# Shaping a nanobody against the leucine-responsive regulatory protein

The starting design is a 117-residue nanobody that sits across helices and strands of its target, the leucine-responsive regulatory protein from Pseudomonadota.

Target sequence: MIKGSVSLVDASKVGRPITIMVQVTIENERLDLLEEDKQRFVTCPQVQQVYYVTGDFDFLLVINVRDMAEYEALTRELFFASGNIKSFRTIVSMQNAKQEMTVIIE

Starting design: QLQLVESGGGLVQAGGSMRLSCAASGFILLYLVGWHRQAPGKQRELVAKIYFSHTSYDDSVKGRFTISRDNTKNTVYLQMNSLKVEDTAVYYCAAGEEYSPDRWDYWGQGTQVTVSS

Modelled complex:
């Protein structure tokens, strides 16, 4: 089944070359607060991927930005403006060795 | 791994000023950096922290202490004004890979600050 079609662009060629992964831990697991956090992440244009994950944190975000100043501004909107973010860890990609959105079809 | 080295401590009279420096061996922009202090017989306490331009202070030092950073020198500063005898402690620089309320991954060796009356 084909879910749809998309055009893939190189983020560095359209002016947002910095890829950042963020591990986010929430404070309160209440479902309405969890959904508010998720929607805030999902609706942010610079946030390319949002995963609700198992393990030591709750969300993994993949973000593309122009520079670190743009990222700093996003931390205010995504993390500091919310009362439900306990902690987050910023991981900057030094090289995107592989970044694929397609899957192998059998 | 990140290494932190404090400097600038010493003896100062009450009401005086002093600036502590925390030099880092690596790029610290992405780290939460904090100044902690430990007086004799007391538990270590967070005094001030900085992440990008976000700063936070313990109530006992608000208005007297200022944390700042110079990313070109990879250094974080603590400017301490209107010093009191109760500010006497060993001051430690710490850094966290994570912005969190109580996790610090790297610590300096500390610098003594002594405030005399």
């Amino acid at each position: 089944m084909i879910k749809g079609s998309v055009s893939l662009v190189d983020a560095s060629k359209v002016g947002r070359p910095i890829t950042i992964m963020v591990q986010v831990t929430i404070e309160n697991e209440r479902l309405d607060l969890l959904e508010e956090d998720k929607q805030r992440f999902v609706t942010c244009p610079q946030v390319q991927q949002v995963y609700y994950v198992t393990g030591d944190f709750d969300f993994l975000l993949v973000i593309n930005v122009r520079d670190m100043a743009e990222y700093e501004a996003l931390t205010r909107e995504l993390f500091f403006a919310s009362g439900n973010i306990k902690s987050f860890r910023t991981i900057v990609s030094m090289q995107n060795a592989k970044q694929e959105m397609t899957v192998i079809i059998e | 791994q990140l290494q932190l080295v404090e400097s600038g401590g010493g003896l100062v009279q009450a009401g005086g000023s002093m600036r502590l420096s925390c030099a880092a061996s690596g790029f610290i922009l992405l780290y939460l950096v904090g100044w902690h202090r430990q007086a004799p017989g007391k538990q270590r306490e967070l005094v001030a922290k900085i992440y990008f331009s976000h700063t936070s202070y313990d109530d006992s030092v608000k208005g007297r202490f200022t944390i700042s950073r110079d990313n070109t020198k990879n250094t974080v500063y603590l400017q301490m004004n209107s010093l009191k005898v109760e500010d006497t402690a060993v001051y430690y620089c710490a850094a966290g890979e994570e912005y969190s309320p109580d996790r610090w991954d790297y610590w300096g060796q500390g610098t003594q600050v002594t405030v005399s009356s």

Every structure and outcome here is computed, and none has been confirmed by experiment. Numbering is sequential along each chain and follows no antibody scheme.

In the binder's CDR1 loop, L29 and L30 rest on target M68 and V92, respectively. In CDR2, Y51 meets target F80 and F88, F52 lies against a helix, S53 hydrogen-bonds to target E72 and R76, and H54 touches target R76 and F80. CDR3 follows a target strand, with E97 and E98 beside target R89 and Y99 against F88.

Each step alters the working design, the best so far, and only improvements are carried forward.

## CDR2 and CDR3 around the target's aromatic residues

Problem 1. Would Y99I, in CDR3, likely compromise the binder's hold on the target?

Solution. Yes, the predicted hold weakens. Y99 lies against target F80 and F88 and forms a backbone-to-backbone hydrogen bond with F88. With isoleucine, the binder cannot be placed reliably. A branched side chain may be a poor substitute for a flat ring here.

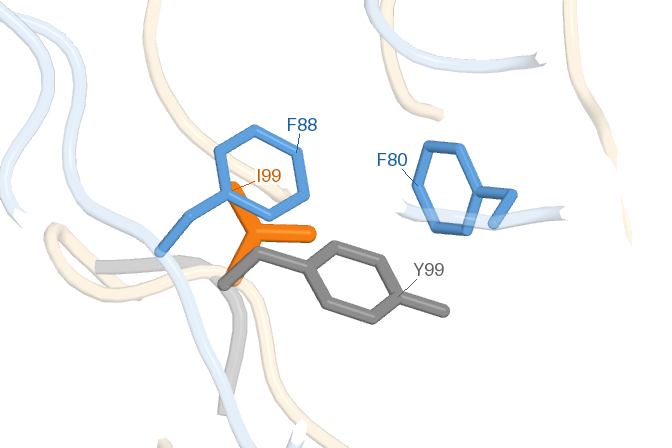
Y99I beside target F80 and F88, with the old side chain in gray, the new one in orange and target residues in blue. The close-ups each come from a single predicted structure, whose polar contacts are dashed; the text follows the consensus of the predictions, so the two can differ.

Problem 2. Will F52M/S100G let the binder engage the target more strongly?

Solution. No, it is predicted to engage less strongly. F52 spans target M68, Y71 and E72, whereas methionine misses M68. Binder position 100 only grazes target K86 and S87 either way. The lost ring is the likelier cause, though neither substitution is isolated.

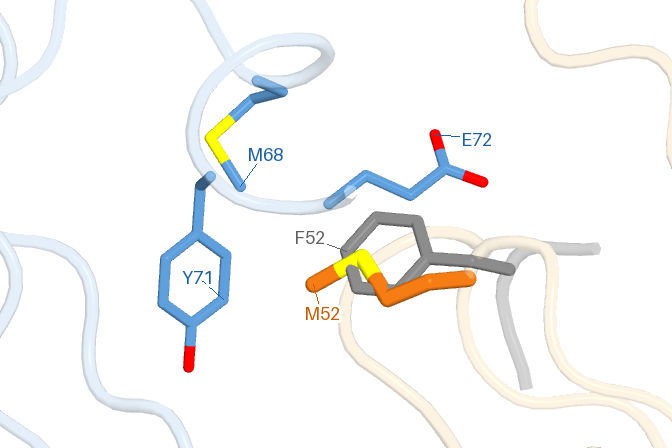
F52M with target M68, Y71 and E72.

Problem 3. Does H54R, in CDR2, sacrifice binding strength?

Solution. No, predicted strength improves, and R54 joins the working design. Arginine keeps histidine's contact with target F80, and binder E97 gains packing against target R89. However, R54 also brings a positive charge near target R76, so the contacts explain the gain only partly.

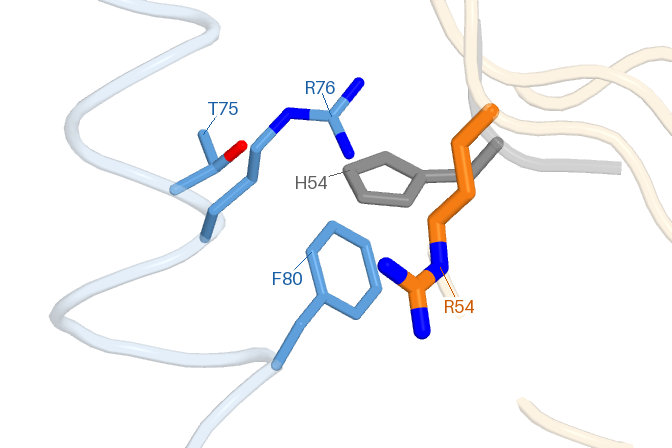
H54R with target T75, R76 and F80.

Problem 4. Would F52Y/R54W/Y99V be a gain or a loss for binding?

Solution. A large predicted loss, with no dependable placement of the binder. Two CDR2 side chains, which met the target helix and F80, grow bulkier while CDR3 loses its ring against target F80 and F88. Y99V echoes Y99I, but any of the three could contribute.

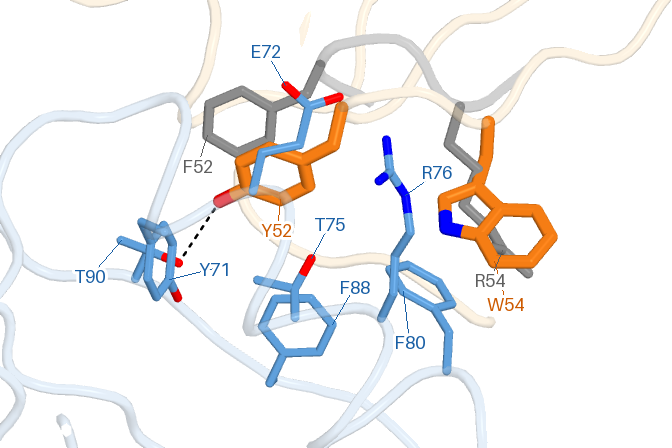
F52Y/R54W with target residues including Y71, E72, R76 and F80.

Problem 5. Would L30F/E98L/Y99F likely compromise the binder's hold?

Solution. Yes, the predicted hold suffers badly. In the working design, L30 touches target T90 and V92, E98 lies along target R89, and Y99 meets target F80 and F88. The variant's position is too uncertain to read new contacts. Removing a negative charge beside R89 may hurt, but the effects cannot be separated.

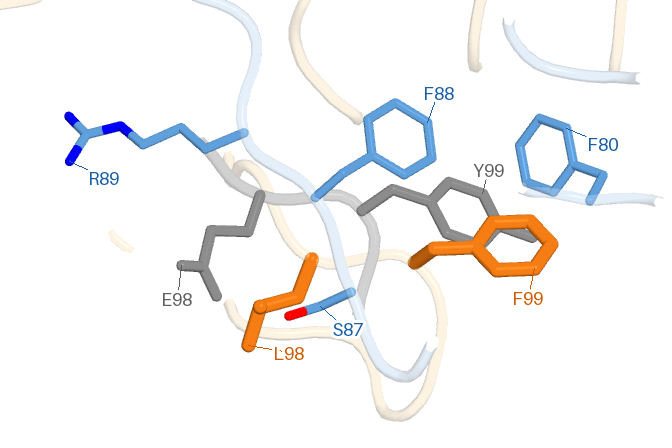
E98L/Y99F with target F80, S87, F88 and R89.

## Along the target strand

Problem 6. Will S100G/P101S, in CDR3, let the binder engage more strongly?

Solution. Yes, modelled engagement is stronger, and both substitutions are kept. These positions only skim the target around K86 and S87, before and after. Nearby, binder E98 settles against target S87 and F88, while binder Y51 loses a hydrogen bond to target T90. Adding glycine and removing proline may free the loop to fit the strand better.

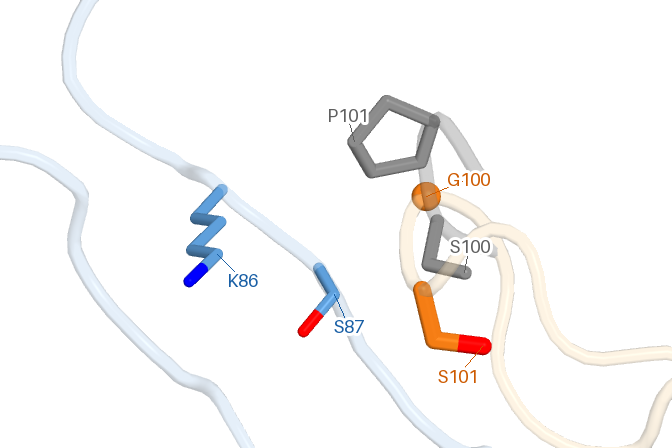
S100G/P101S with target K86 and S87.

Problem 7. Does R54L/Y99F sacrifice binding strength?

Solution. Yes, predicted strength falls. Leucine still touches target F80, and phenylalanine retains tyrosine's packing on target F80 and F88 and its backbone hydrogen bond. The contacts do not explain the loss; the arginine's charge or the tyrosine's hydroxyl may matter.

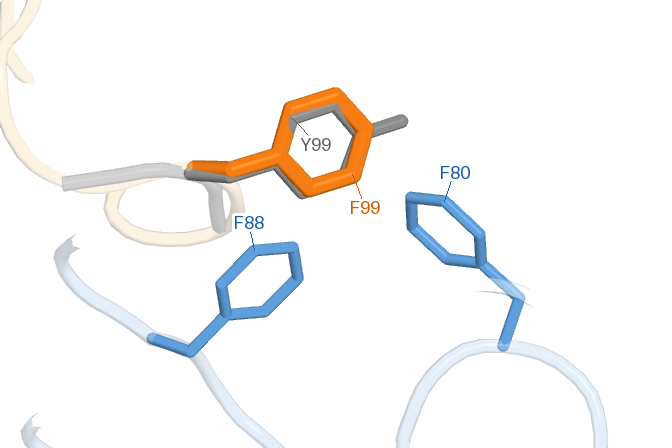
Y99F with target F80 and F88.

Problem 8. Would Y51V/E97L be a gain or a loss for binding?

Solution. A large computed loss. Valine gives up Y51's contacts with target F80 and F88. Leucine still touches target R89 and gains a backbone hydrogen bond with target T90, but cannot form E97's salt bridge to R89. The binder shifts, bringing its Y31 onto T90 while its L30 leaves target V92 and its F52 leaves target M68. The new contacts apparently cannot repay those lost.

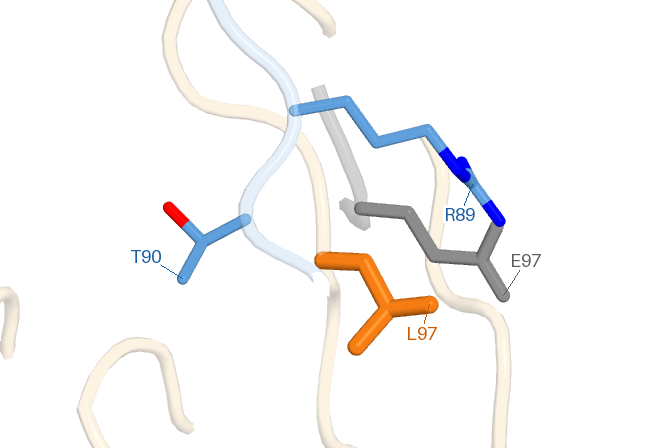
E97L with target R89 and T90.

Problem 9. Would L30V/G100Y likely compromise the binder's hold?

Solution. Yes, the modelled hold is far weaker. Binder position 30 trades target V92 for T90. Tyrosine at 100 presses on target F80, K86 and S87, where glycine made little contact, and binder E98 comes off target F88. Added contact need not help, perhaps because it disturbs the neighbouring loop residues.

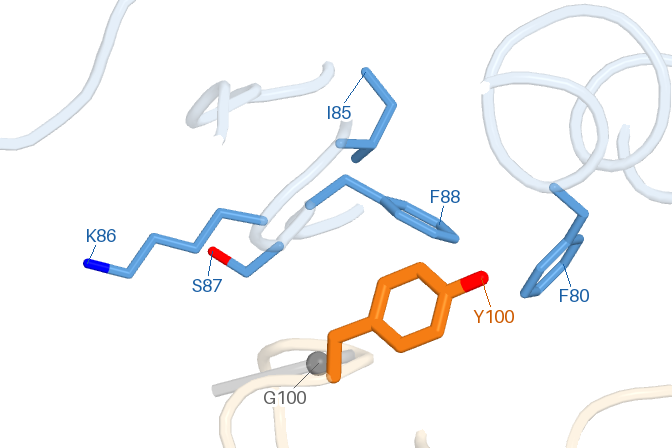
G100Y with target F80, I85, K86, S87 and F88.

Problem 10. Will L30G/Y99W/G100A let the binder engage more strongly?

Solution. No, predicted engagement is much weaker, and no trustworthy arrangement emerges. The step deletes the side chain touching target V92, enlarges the ring against target F80 and F88, and replaces a flexible glycine. Lost packing, crowding and stiffening are all possible causes.

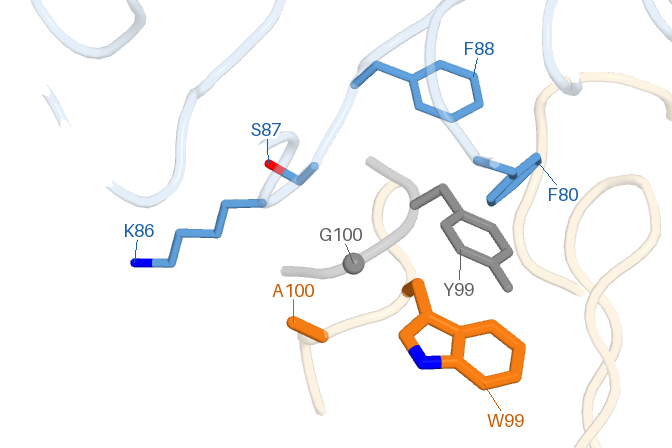
Y99W/G100A with target F80, K86, S87 and F88.

Problem 11. Does Y99F/G100L sacrifice binding strength?

Solution. Yes, computed strength drops sharply. L100 reaches target F80, I85, S87 and F88, while F99 keeps F88 but loses F80. Binder Y51 and E98 also leave F88, and binder F52 leaves target M68. Since F99 kept its contacts in step 7, the bulky leucine probably causes this displacement.

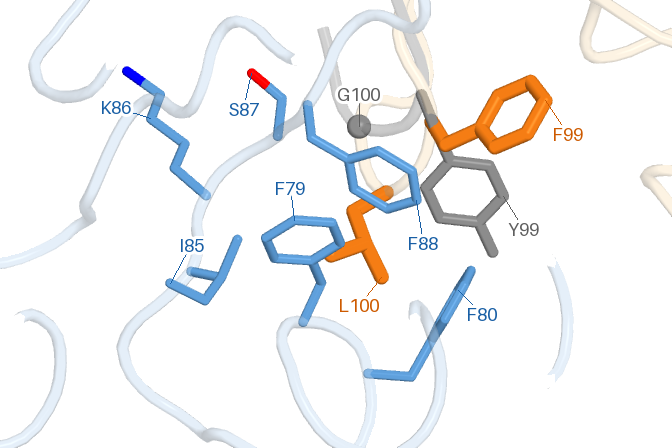
Y99F/G100L with target residues including F80, I85, S87 and F88.

## CDR1 and CDR2 between helix and strand

Problem 12. Would Y51F be a gain or a loss for binding?

Solution. Neither: predicted binding is about the same, so the working design stays as it is. Phenylalanine sits against target F80 and F88 as tyrosine does, suggesting that the ring does the work and the hydroxyl is dispensable.

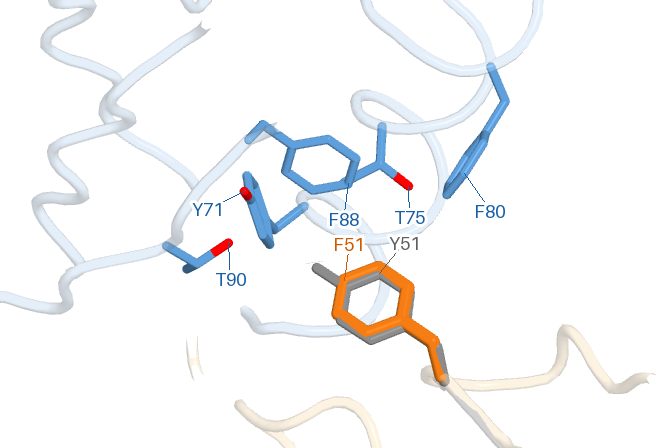
Y51F with target Y71, T75, F80, F88 and T90.

Problem 13. Would L30N likely compromise the binder's hold?

Solution. Unlikely; the predicted hold stays about the same, and the substitution is not adopted. Asparagine keeps leucine's contact with target V92, touches target T90 and hydrogen-bonds to its backbone. Binder Y51 also regains its bond to T90. These bonds may merely offset the cost of taking polar groups out of water.

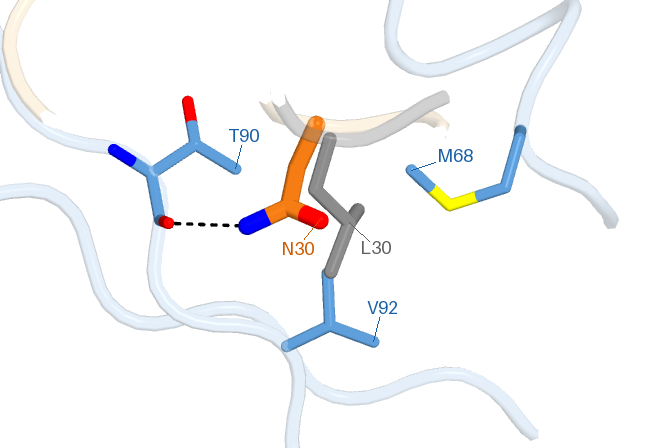
L30N with target M68, T90 and V92.

Problem 14. Will F52L/G100S let the binder engage more strongly?

Solution. No, it is expected to engage far less strongly. Like methionine earlier, leucine keeps target Y71 and E72 but misses M68. Serine at 100 still only brushes the strand, yet binder E98 loses target F88, while binder Y51 recovers its bond to target T90. Both substitutions may contribute.

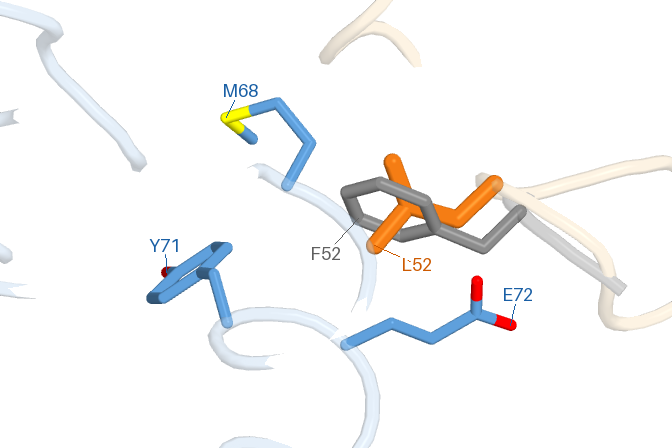
F52L with target M68, Y71 and E72.

Problem 15. Does L30T/Y51F/G96A sacrifice binding strength?

Solution. No, predicted strength improves, and all three enter the working design. T30 rests on target T90 instead of V92, and F51 adds target T75 to F80 and F88. Position 96, in CDR3, has no consistent target contact before or after, although alanine might steady the loop. Y51F alone was neutral, so the gain seems to need at least one of its partners.

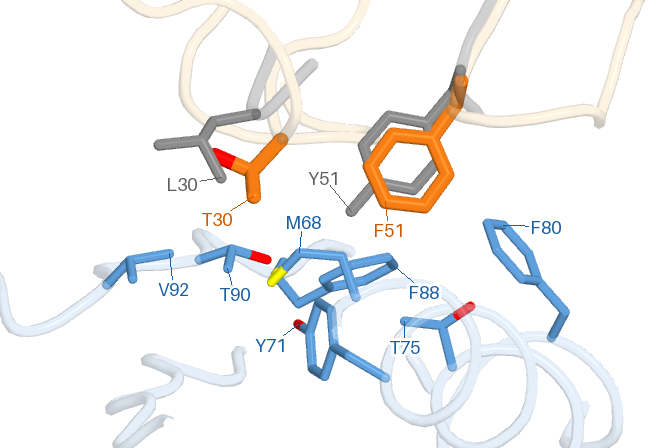
L30T/Y51F with target residues including T75, F80, F88, T90 and V92.

## The helix face and the neighbouring loops

Problem 16. Would F52D be a gain or a loss for binding?

Solution. A large predicted loss. Aspartate abandons the ring's contacts with target M68 and Y71 and sets a negative charge against target E72. Binder R54 also ends up near the like-charged target R76, and binder E98 leaves target F88. Lost hydrophobic packing and charge repulsion probably act together.

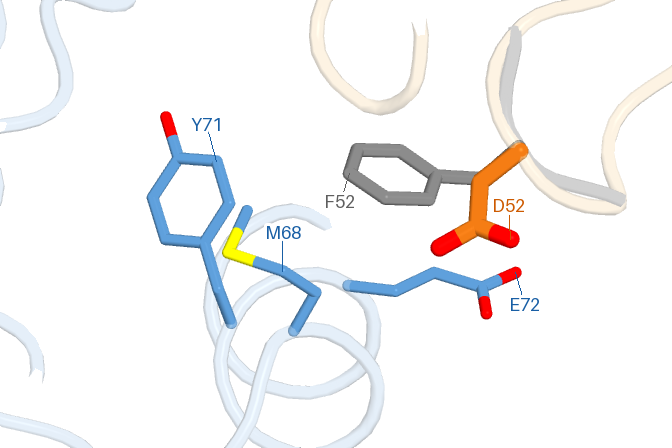
F52D with target M68, Y71 and E72.

Problem 17. Would Y31M, in CDR1, likely compromise the binder's hold?

Solution. Unlikely; the computed hold hardly changes, and Y31 stays. Neither side chain makes lasting contact with the target, which probably explains the tolerance.

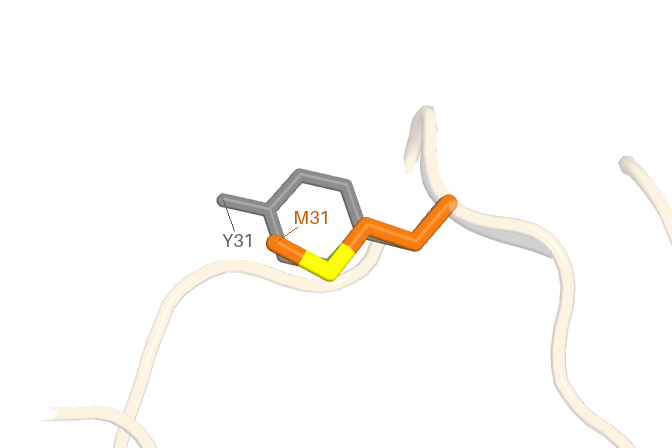
Y31M, with no target residue close enough to be drawn.

Problem 18. Will T30S/E97W/G100Y let the binder engage more strongly?

Solution. No, modelled engagement is far weaker. Serine keeps the contact with target T90, but tryptophan lies on target R89 without the salt bridge. Y100 again reaches target F80, K86 and S87. Binder F51 loses target T75, and binder E98 loses both target F88 and its hydrogen bond to S87. The missing charge and the added bulk are both plausible causes.

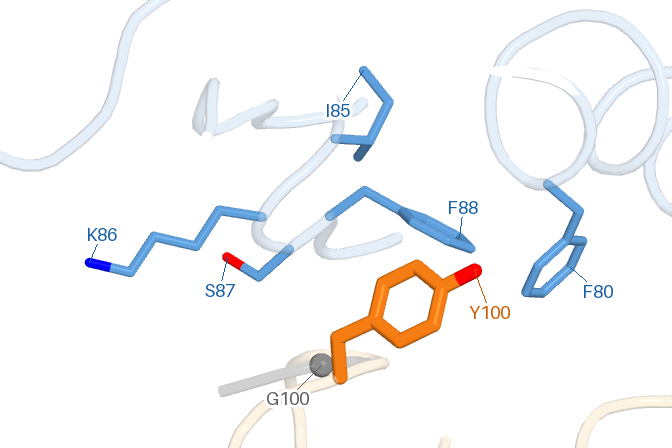
G100Y with target F80, I85, K86, S87 and F88.

## The whole interface

The best design overall carries L30T/Y51F/H54R/G96A/S100G/P101S, from steps 3, 6 and 15, and is predicted to bind far better than the starting design.

Final design: QLQLVESGGGLVQAGGSMRLSCAASGFILTYLVGWHRQAPGKQRELVAKIFFSRTSYDDSVKGRFTISRDNTKNTVYLQMNSLKVEDTAVYYCAAAEEYGSDRWDYWGQGTQVTVSS

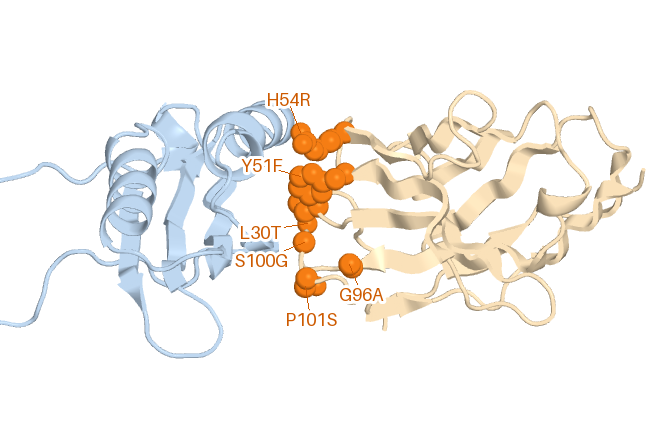
The whole final complex, with the target in pale blue, the binder in pale orange and side chains that differ from the start as orange spheres.

The predictions favor a binder with aromatic rings at positions 51, 52 and 99. Position 51 accepts phenylalanine or tyrosine against target F80 and F88. Position 52 does best with phenylalanine spanning target M68, Y71 and E72. Position 99 does best with tyrosine, its ring on F80 and F88 and its backbone paired with the target strand. Every variant that replaces F52 or Y99 fares worse, though most carry other substitutions too.

Around these rings, the favored binder has arginine at 54 against target F80, S53 hydrogen-bonded to target E72, and glutamates at 97 and 98 forming salt bridges with target R89. Glycine at 100 and serine at 101 are favored as a pair. Position 30 can take a modest polar side chain, and position 31 tolerates methionine.

The predictions argue against a negative charge at binder position 52 and against trading the rings for aliphatic side chains. With less certainty, because those substitutions come in combination, they also disfavor removing the glutamates beside target R89 and adding bulk at binder position 100, even when that bulk touches more of the target.